# Mutating a nanobody against a Thermus Roadblock/LAMTOR2 protein

The target was a Roadblock/LAMTOR2 domain-containing protein from Thermus.

Target sequence: MVGAEAIEALGREILEALKRRTGAEGEGYVLWGLTPAELITSLTGLAKEVPALVPRLPLYAERIRQGGFTLLVLLVGQEGEVYLVGTEAPLELLPRGVA

Starting nanobody, numbered sequentially rather than by an antibody scheme: QVQLVESGGGLVQAGDSLRLSCAASGRTFSDYYMGWFRQALGKEREFVAVISPSGGSTYYTDSVKGRFTISRDNAKNTVYLQMNSLKPEDTAVYYCARVTAGFFSDRGYRFKAPYWGQGTQVTVSS

Structure prediction before any mutation:
């Protein structure tokens, strides 16, 4: 398992942990990009399908850039609440730990 | 800059097979997810198949599962799409693309591909 499989597996682990920690019901999303800038394009793309993200985009983009994130896991609750974990997980590298 | 050159398109009959190739320039080919996308007349471009950098994972849109196979040869900087059991609805311009981002959920995959080839026409007559 190389690249994408590691990111998918890591993203799913983070999402499962996030659901357990928050107890929230909602839709889970795993976003990736080769760089923080590309991850932001994934986030912008998802916001077209998930309106709750639109008002949060500027803040999340700033956090992605500052953290150097290439992986982002979101859990969007039924009332539009958003739980988020970001980490560095370049596609060609082994999975990195959750911050 | 990266250049992507598709080849192998043509006019075929329903039920035929066709193999598309995409030659990529640049030394970082093996770092990227690569994909085939298609655009039928009057429609938006849609994802057809995506392959991971190593070739270990493949993703297909539902309408082509079991008929199309994506593969890659990193030594030759080339990605392939083997298209079997072709149907008239497969008629489109097929684009090779470098995939740089995406997202997934229980509802499926979305891929972002800002670097595209010029395309190769595939026409399937009945």
């Amino acid at each position: 398992m190389v690249g994408a499989e590691a990111i998918e597996a890591l993203g799913r682990e983070i999402l499962e942990a996030l659901k357990r920690r928050t107890g929230a019901e909602g839709e889970g999303y795993v976003l990736w990009g080769l760089t923080p800038a590309e991850l932001i394009t994934s986030l912008t793309g998802l916001a077209k399908e998930v309106p709750a993200l639109v008002p949060r985009l500027p803040l999340y983009a700033e956090r992605i850039r500052q953290g150097g994130f290439t992986l982002l896991v979101l859990l969007v609750g039924q009332e539009g609440e958003v739980y988020l974990v970001g980490t560095e997980a370049p596609l060609e590298l082994l999975p990195r730990g959750v911050a | 800059q990266v250049q992507l050159v598709e080849s192998g398109g043509g006019l075929v009959q329903a039920g035929d097979s066709l193999r598309l190739s995409c030659a990529a320039s640049g030394r970082t080919f093996s770092d990227y997810y690569m994909g085939w996308f298609r655009q039928a007349l009057g429609k938006e471009r849609e994802f057809v198949a995506v392959i991971s950098p190593s070739g270990g994972s493949t993703y297909y849109t539902d309408s082509v599962k079991g008929r199309f196979t994506i593969s890659r040869d990193n030594a030759k900087n080339t990605v392939y799409l083997q298209m079997n059991s072709l149907k008239p609805e497969d008629t489109a311009v097929y684009y090779c693309a470098r995939v740089t981002a995406g997202f997934f959920s229980d509802r499926g995959y979305r891929f972002k591909a800002p670097y595209w080839g010029q395309g190769t026409q595939v026409t399937v007559s009945s």

Every structure and outcome here was computed, and none was measured in a lab.

## Round 1: D31N, Y33L, T100Y

Binder Asp31 had no steady contact, while Tyr33 touched target Ala4 and Trp32, and Thr100 hydrogen-bonded to target Leu34 and Glu38. The variant was predicted to bind far less tightly than its parent, the best design so far. No reliable pose emerged, and no single mutation could be blamed.

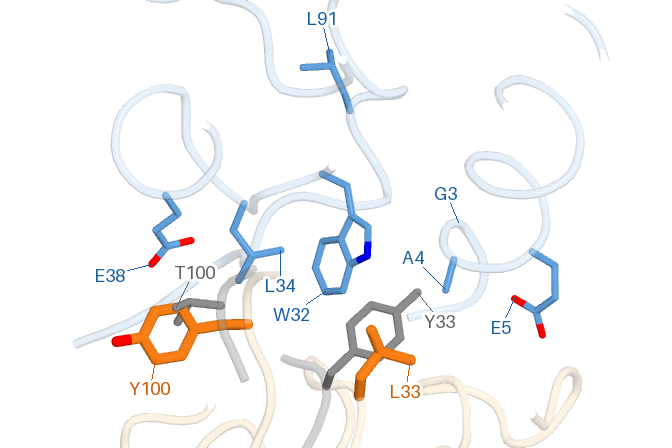
T100Y and Y33L near target Ala4, Trp32, Leu34 and Glu38, with old side chains gray, new ones orange and target residues blue. Throughout, dashed lines are the polar contacts of just the one model drawn; some don't hold up in repeat predictions, and the text doesn't count them.

## Round 2: P53L, F103Y, F111Y

Binder Phe103 lay against target Leu31, Gly45 and Leu46; Pro53 and Phe111 had no steady partners. Predicted binding deteriorated. Tyr103 added target Ser42 and a hydrogen bond to Glu49, Tyr111 met target Trp32, and Leu53 grazed target Pro95. These gains did not explain the decline.

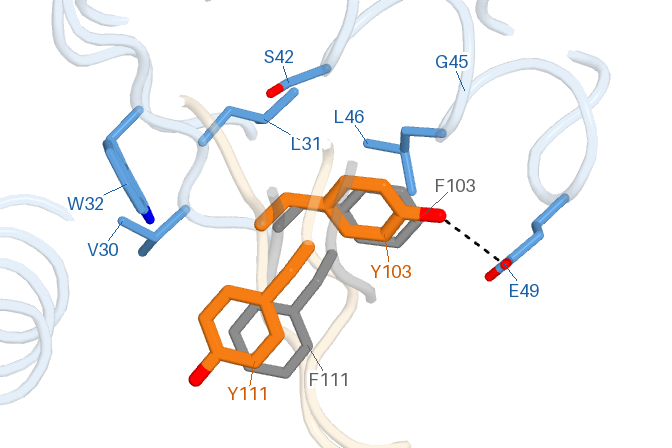
F103Y and F111Y near target Leu31, Trp32, Leu46 and Glu49.

## Round 3: F104L

Binder Phe104, in CDR3, rested on target Glu8, Arg12 and Val30 and paired backbones with Val30. The computed verdict on leucine was strongly unfavorable. The binder could not be placed reliably, perhaps because a branched side chain fitted poorly where a flat ring had been.

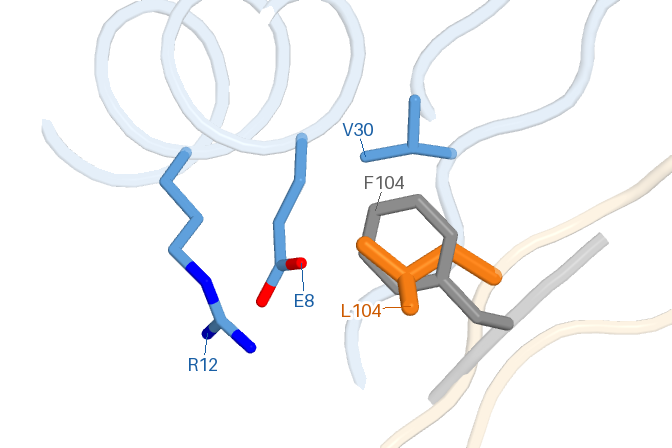
F104L beside target Glu8, Arg12 and Val30.

## Round 4: T100Y, A101N, R107H

Binder Thr100 and Ala101 both touched target Glu38, while Arg107 formed a salt bridge with target Glu27 and a hydrogen bond with Tyr29. With these mutations, the binder was expected to hold far more loosely. Its pose was uncertain. T100Y had now appeared in two large losses, though never alone.

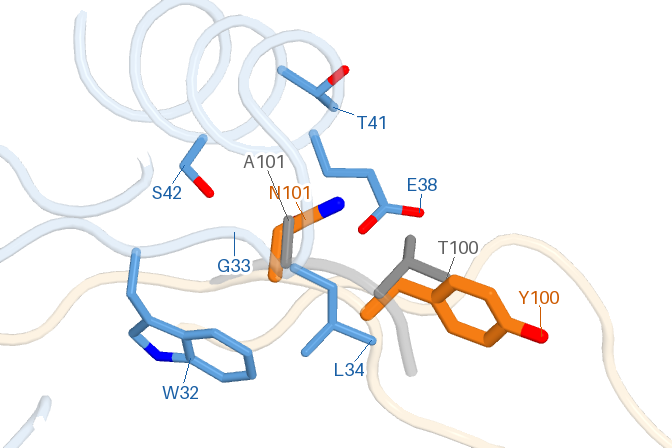
T100Y and A101N near target Leu34, Glu38 and Ser42.

## Round 5: F104S

Serine replaced the binder ring that lay on target Glu8, Arg12 and Val30. This variant was predicted to bind less tightly than the parent. Ser104 kept the backbone bond to Val30 and hydrogen-bonded to Glu8. That polar contact, unavailable to leucine, may have partly offset the lost packing.

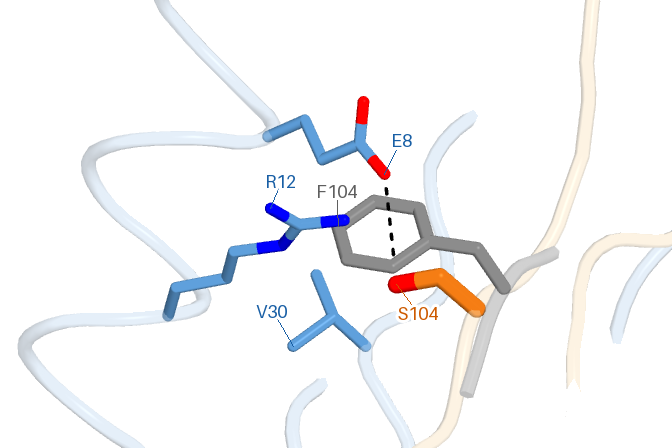
F104S beside target Glu8, Arg12 and Val30.

## Round 6: Y59R

Binder Tyr59, in CDR2, hydrogen-bonded to target Glu8. Modelled binding deteriorated sharply, leaving no trustworthy pose. Arginine can pair with glutamate, but opposite charge apparently could not substitute for tyrosine's shape.

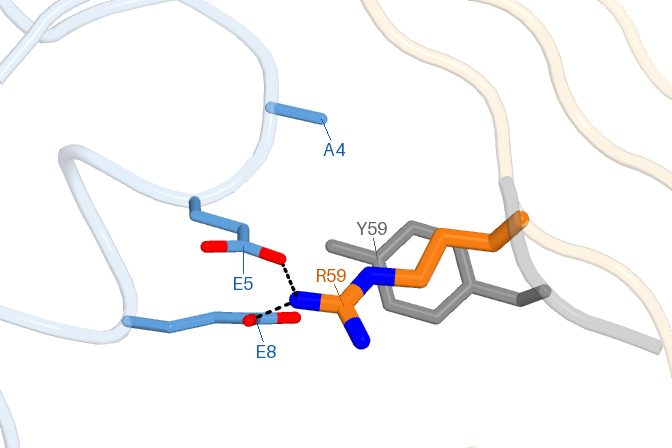
Y59R near target Ala4, Glu5 and Glu8.

## Round 7: Y59K, F103I, F111G

Binder Tyr59 bonded to target Glu8, Phe103 touched target Leu31, Gly45 and Leu46, and Phe111 had no steady contact. The predicted verdict was heavily unfavorable. With three aromatic rings removed together and no dependable pose, the cause stayed unresolved.

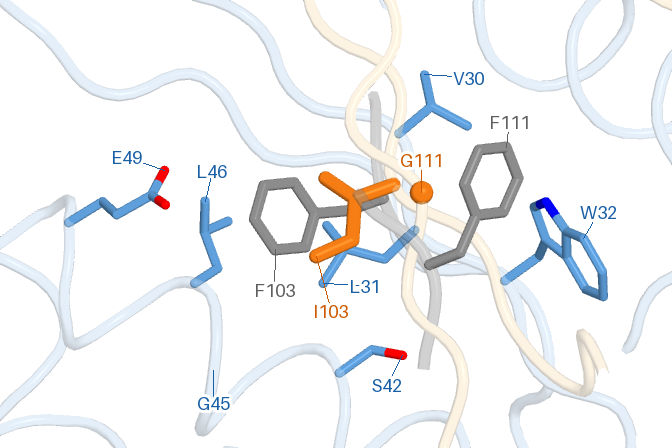
F103I and F111G near target Leu31, Trp32 and Leu46.

## Round 8: T100G, F103Y, R107K

Binder Thr100 engaged target Leu34 and Glu38, Phe103 the target's Leu31 patch, and Arg107 target Glu27 and Tyr29. Once mutated, the binder was predicted to grip much more loosely.

Gly100 kept only the backbone bond to Leu34, and Lys107 only the Glu27 salt bridge. Tyr103 bonded to target Glu49 but left Gly45. Several small losses may have added up.

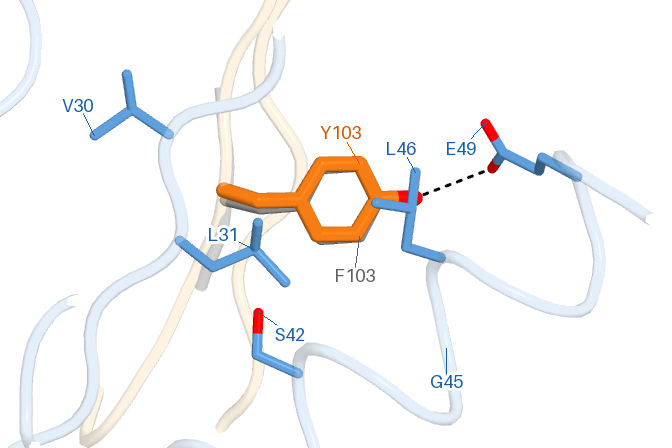
F103Y among target Leu31, Gly45, Leu46 and Glu49.

## Round 9: P53L, S54A, G102L

Binder Pro53 and Ser54 had no steady contacts, whereas the Gly102 backbone hydrogen-bonded to target Trp32 and Ser42. The variant was predicted to bind far less tightly and had no reliable pose. Leucine may have crowded that close backbone approach, although G102L was not tested alone.

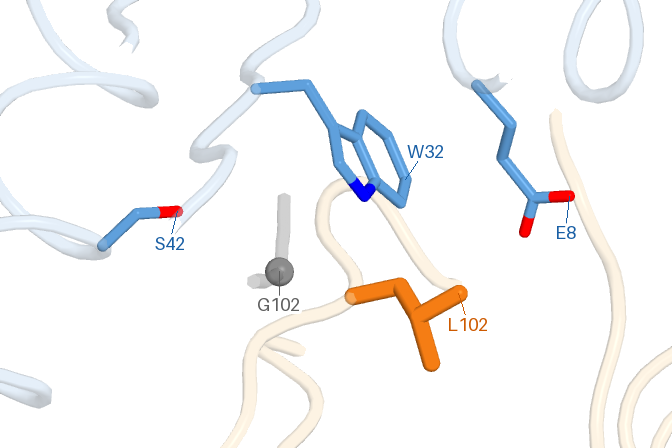
G102L laid onto the parent's pose, near target Glu8, Trp32 and Ser42.

## Round 10: V99A

Binder Val99 leaned on target Trp32. Computed binding fell steeply, and the pose became uncertain. Trimming valine may have removed support for the tryptophan or for the CDR3 loop itself.

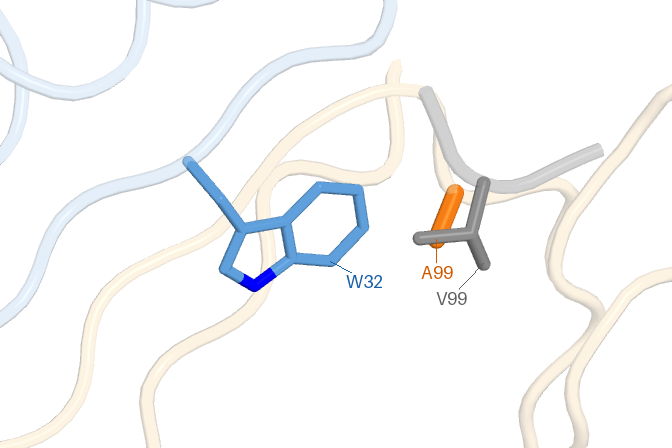
V99A beside target Trp32.

## Round 11: Y59G

Glycine removed the binder side chain that bonded to target Glu8. The modelled verdict was strongly unfavorable, with no dependable pose. Together with Y59R, this suggested that the site suited a hydroxyl held in place by a rigid ring.

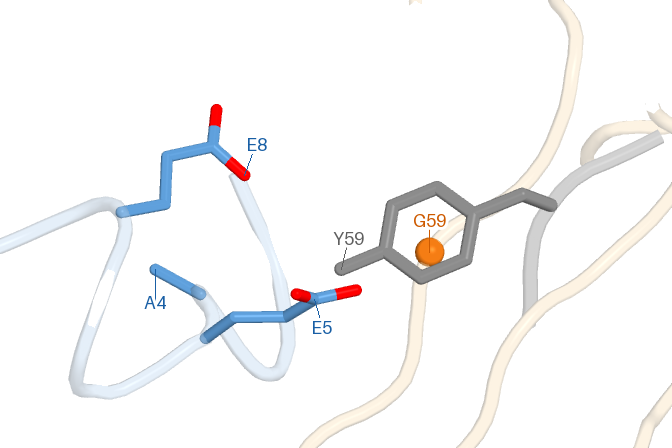
Y59G near target Ala4, Glu5 and Glu8.

## Round 12: F103W

Binder Phe103 sat between target Leu31 on a strand and Gly45 and Leu46 on a helix. With tryptophan there, the binder was predicted to bind more tightly, and it became the new parent.

Trp103 kept Leu31 and Leu46, gave up Gly45, and reached target Tyr29, Ser42 and Glu49. Binder Lys112 also met target Thr41. The broader ring probably covered this partly hydrophobic surface more fully.

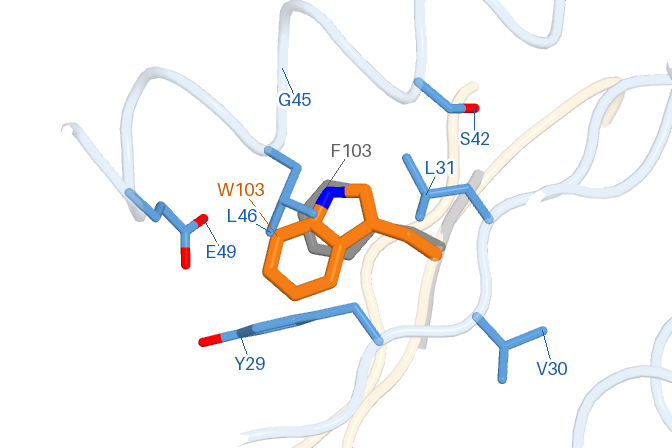
F103W among target Tyr29, Leu31, Ser42, Leu46 and Glu49.

## Round 13: G102A

Binder Gly102 bonded through its backbone to target Trp32 and Ser42. The alanine variant was predicted to bind far less tightly than the new parent. Both bonds survived and Ala102 pressed against Trp32, while binder Tyr33 lost its bond to target Ala4. These modest changes did not explain so large a drop.

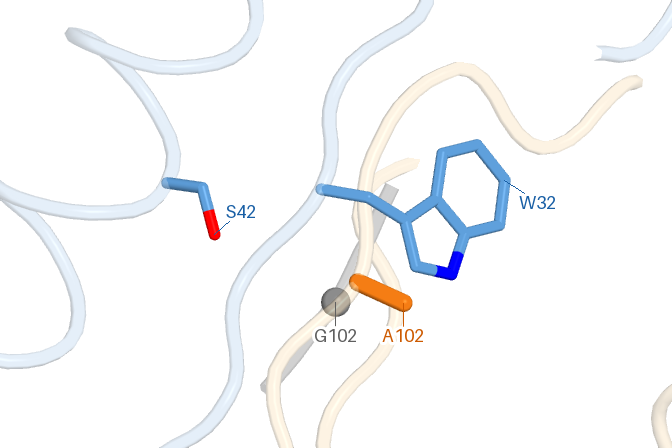
G102A beside target Trp32 and Ser42.

## Round 14: D31Y, D106S, K112Y

Binder Asp31 had no steady partner, Asp106 brushed target Gly28, and Lys112 touched target Thr41. Predicted binding improved, and all three mutations were carried forward.

Tyr31 reached target Pro95, Ser106 hydrogen-bonded to target Glu27, and Tyr112 lay along target Thr41, Ser42 and Gly45. Elsewhere, binder Phe104 traded target Arg12 for Trp32. Replacing a negative charge near Glu27 with a hydrogen-bond donor and covering the helix with a ring could both have helped, but neither was isolated.

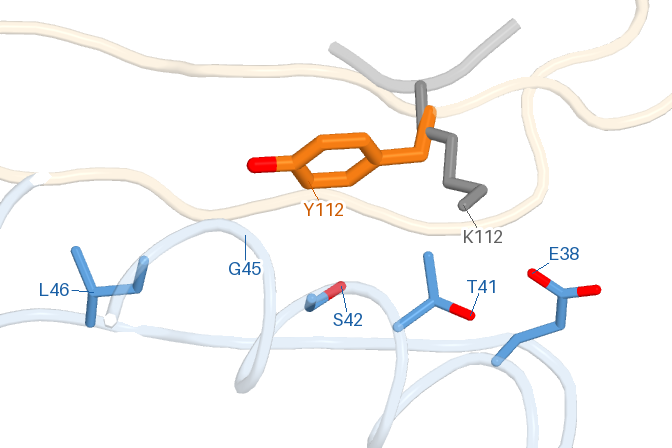
K112Y near target Thr41, Ser42 and Gly45.

## Round 15: P53W, F104S, Y112E

In this parent, binder Pro53 touched target Glu5, Phe104 touched target Glu8 and Trp32, and Tyr112 covered the target helix around Ser42. The computed verdict was strongly unfavorable.

The pose shifted, putting Trp53 on target Ile7, Trp32, Leu34 and Pro95, and Ser104 on target Tyr29. Glu112 came close to target Glu49. Charge repulsion and the loss of two rings were plausible contributors.

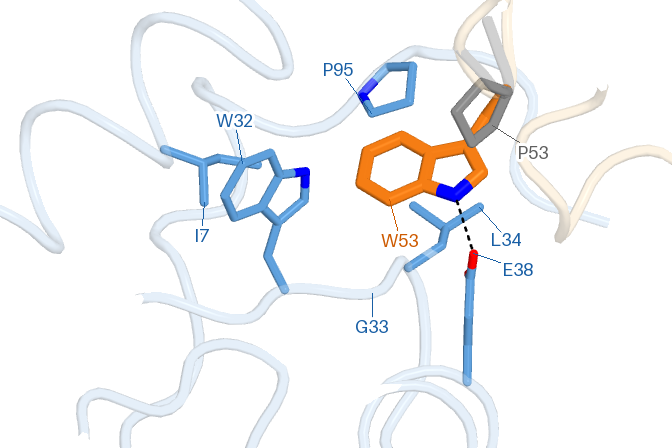
P53W near target Ile7, Trp32, Leu34 and Pro95, with the old binder laid onto the new pose.

## Round 16: F104S

Binder Phe104, still touching target Glu8 and Trp32 and pairing with Val30, was now mutated alone. The resulting binder was expected to bind far more loosely, and no reliable pose was found. The penalty exceeded that in round 5, suggesting that any compensation by serine depended on the surrounding design.

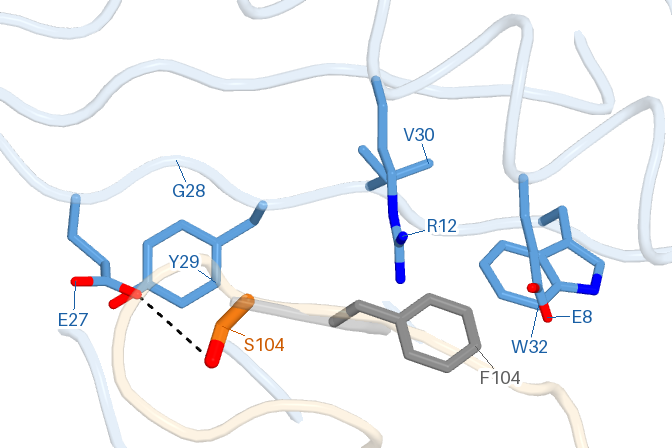
F104S near target Glu8, Arg12, Val30 and Trp32.

## Round 17: P53W, G102A, P114D

Binder Pro53 touched target Glu5, Gly102 bonded to target Trp32 and Ser42, and Pro114 grazed target Glu38. This variant was predicted to bind more tightly than the parent and was kept.

Trp53 nestled against target Gly3, Leu93, Leu94 and Pro95. Ala102 kept the Trp32 bond and added packing there but lost the Ser42 bond, while Asp114 sat near the like-charged Glu38. Binder Val99 no longer touched Trp32.

The new hydrophobic contacts may have outweighed these costs, though no mutation could be credited alone. G102A had been very costly in round 13, so its effect was either masked or altered here.

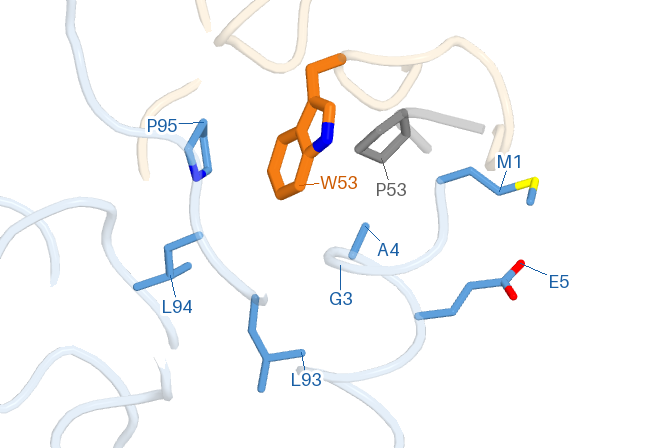
P53W near target Gly3, Leu93, Leu94 and Pro95.

## The final design and what the target wanted

The round 17 design was the best overall, with a confidently modelled interface and far better predicted binding than the start. It carried D31Y, P53W, G102A, F103W, D106S, K112Y and P114D.

Final sequence: QVQLVESGGGLVQAGDSLRLSCAASGRTFSYYYMGWFRQALGKEREFVAVISWSGGSTYYTDSVKGRFTISRDNAKNTVYLQMNSLKPEDTAVYYCARVTAAWFSSRGYRFYADYWGQGTQVTVSS

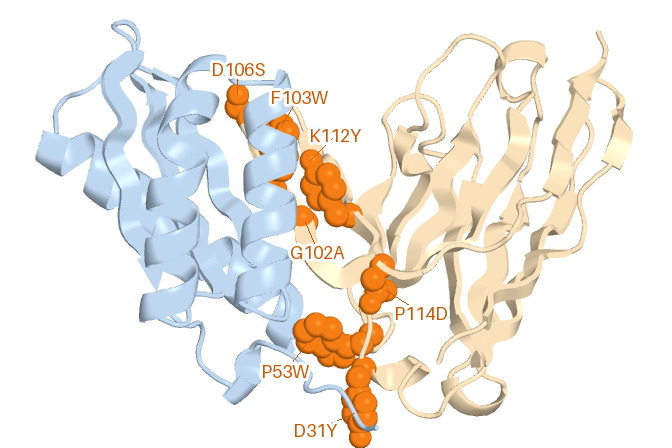
The final complex, with the target pale blue, the binder pale orange and side chains that differ from the start as orange spheres.

The predictions favored a CDR3 whose backbone at positions 100, 102 and 104 paired with target Leu34, Trp32 and Val30, backed by large aromatic side chains. Binder Trp103 and Phe104 had the clearest support, and single mutations also argued for keeping Val99 and Tyr59. The best design retained Tyr33 on target Trp32, Thr100 bonded to target Glu38, and Arg110 paired with target Glu49.

On evidence from combined mutations only, they also favored binder Trp53 against the target's Leu93 to Pro95 stretch, Tyr112 along the helix, and a small hydrogen-bond donor at 106 facing target Glu27.

They disfavored removing the rings at binder positions 59 and 104 and, less certainly, replacing Thr100, adding bulk at 102 or placing an acid at 112 near target Glu49. Even alanine at 102 was accepted only alongside other mutations.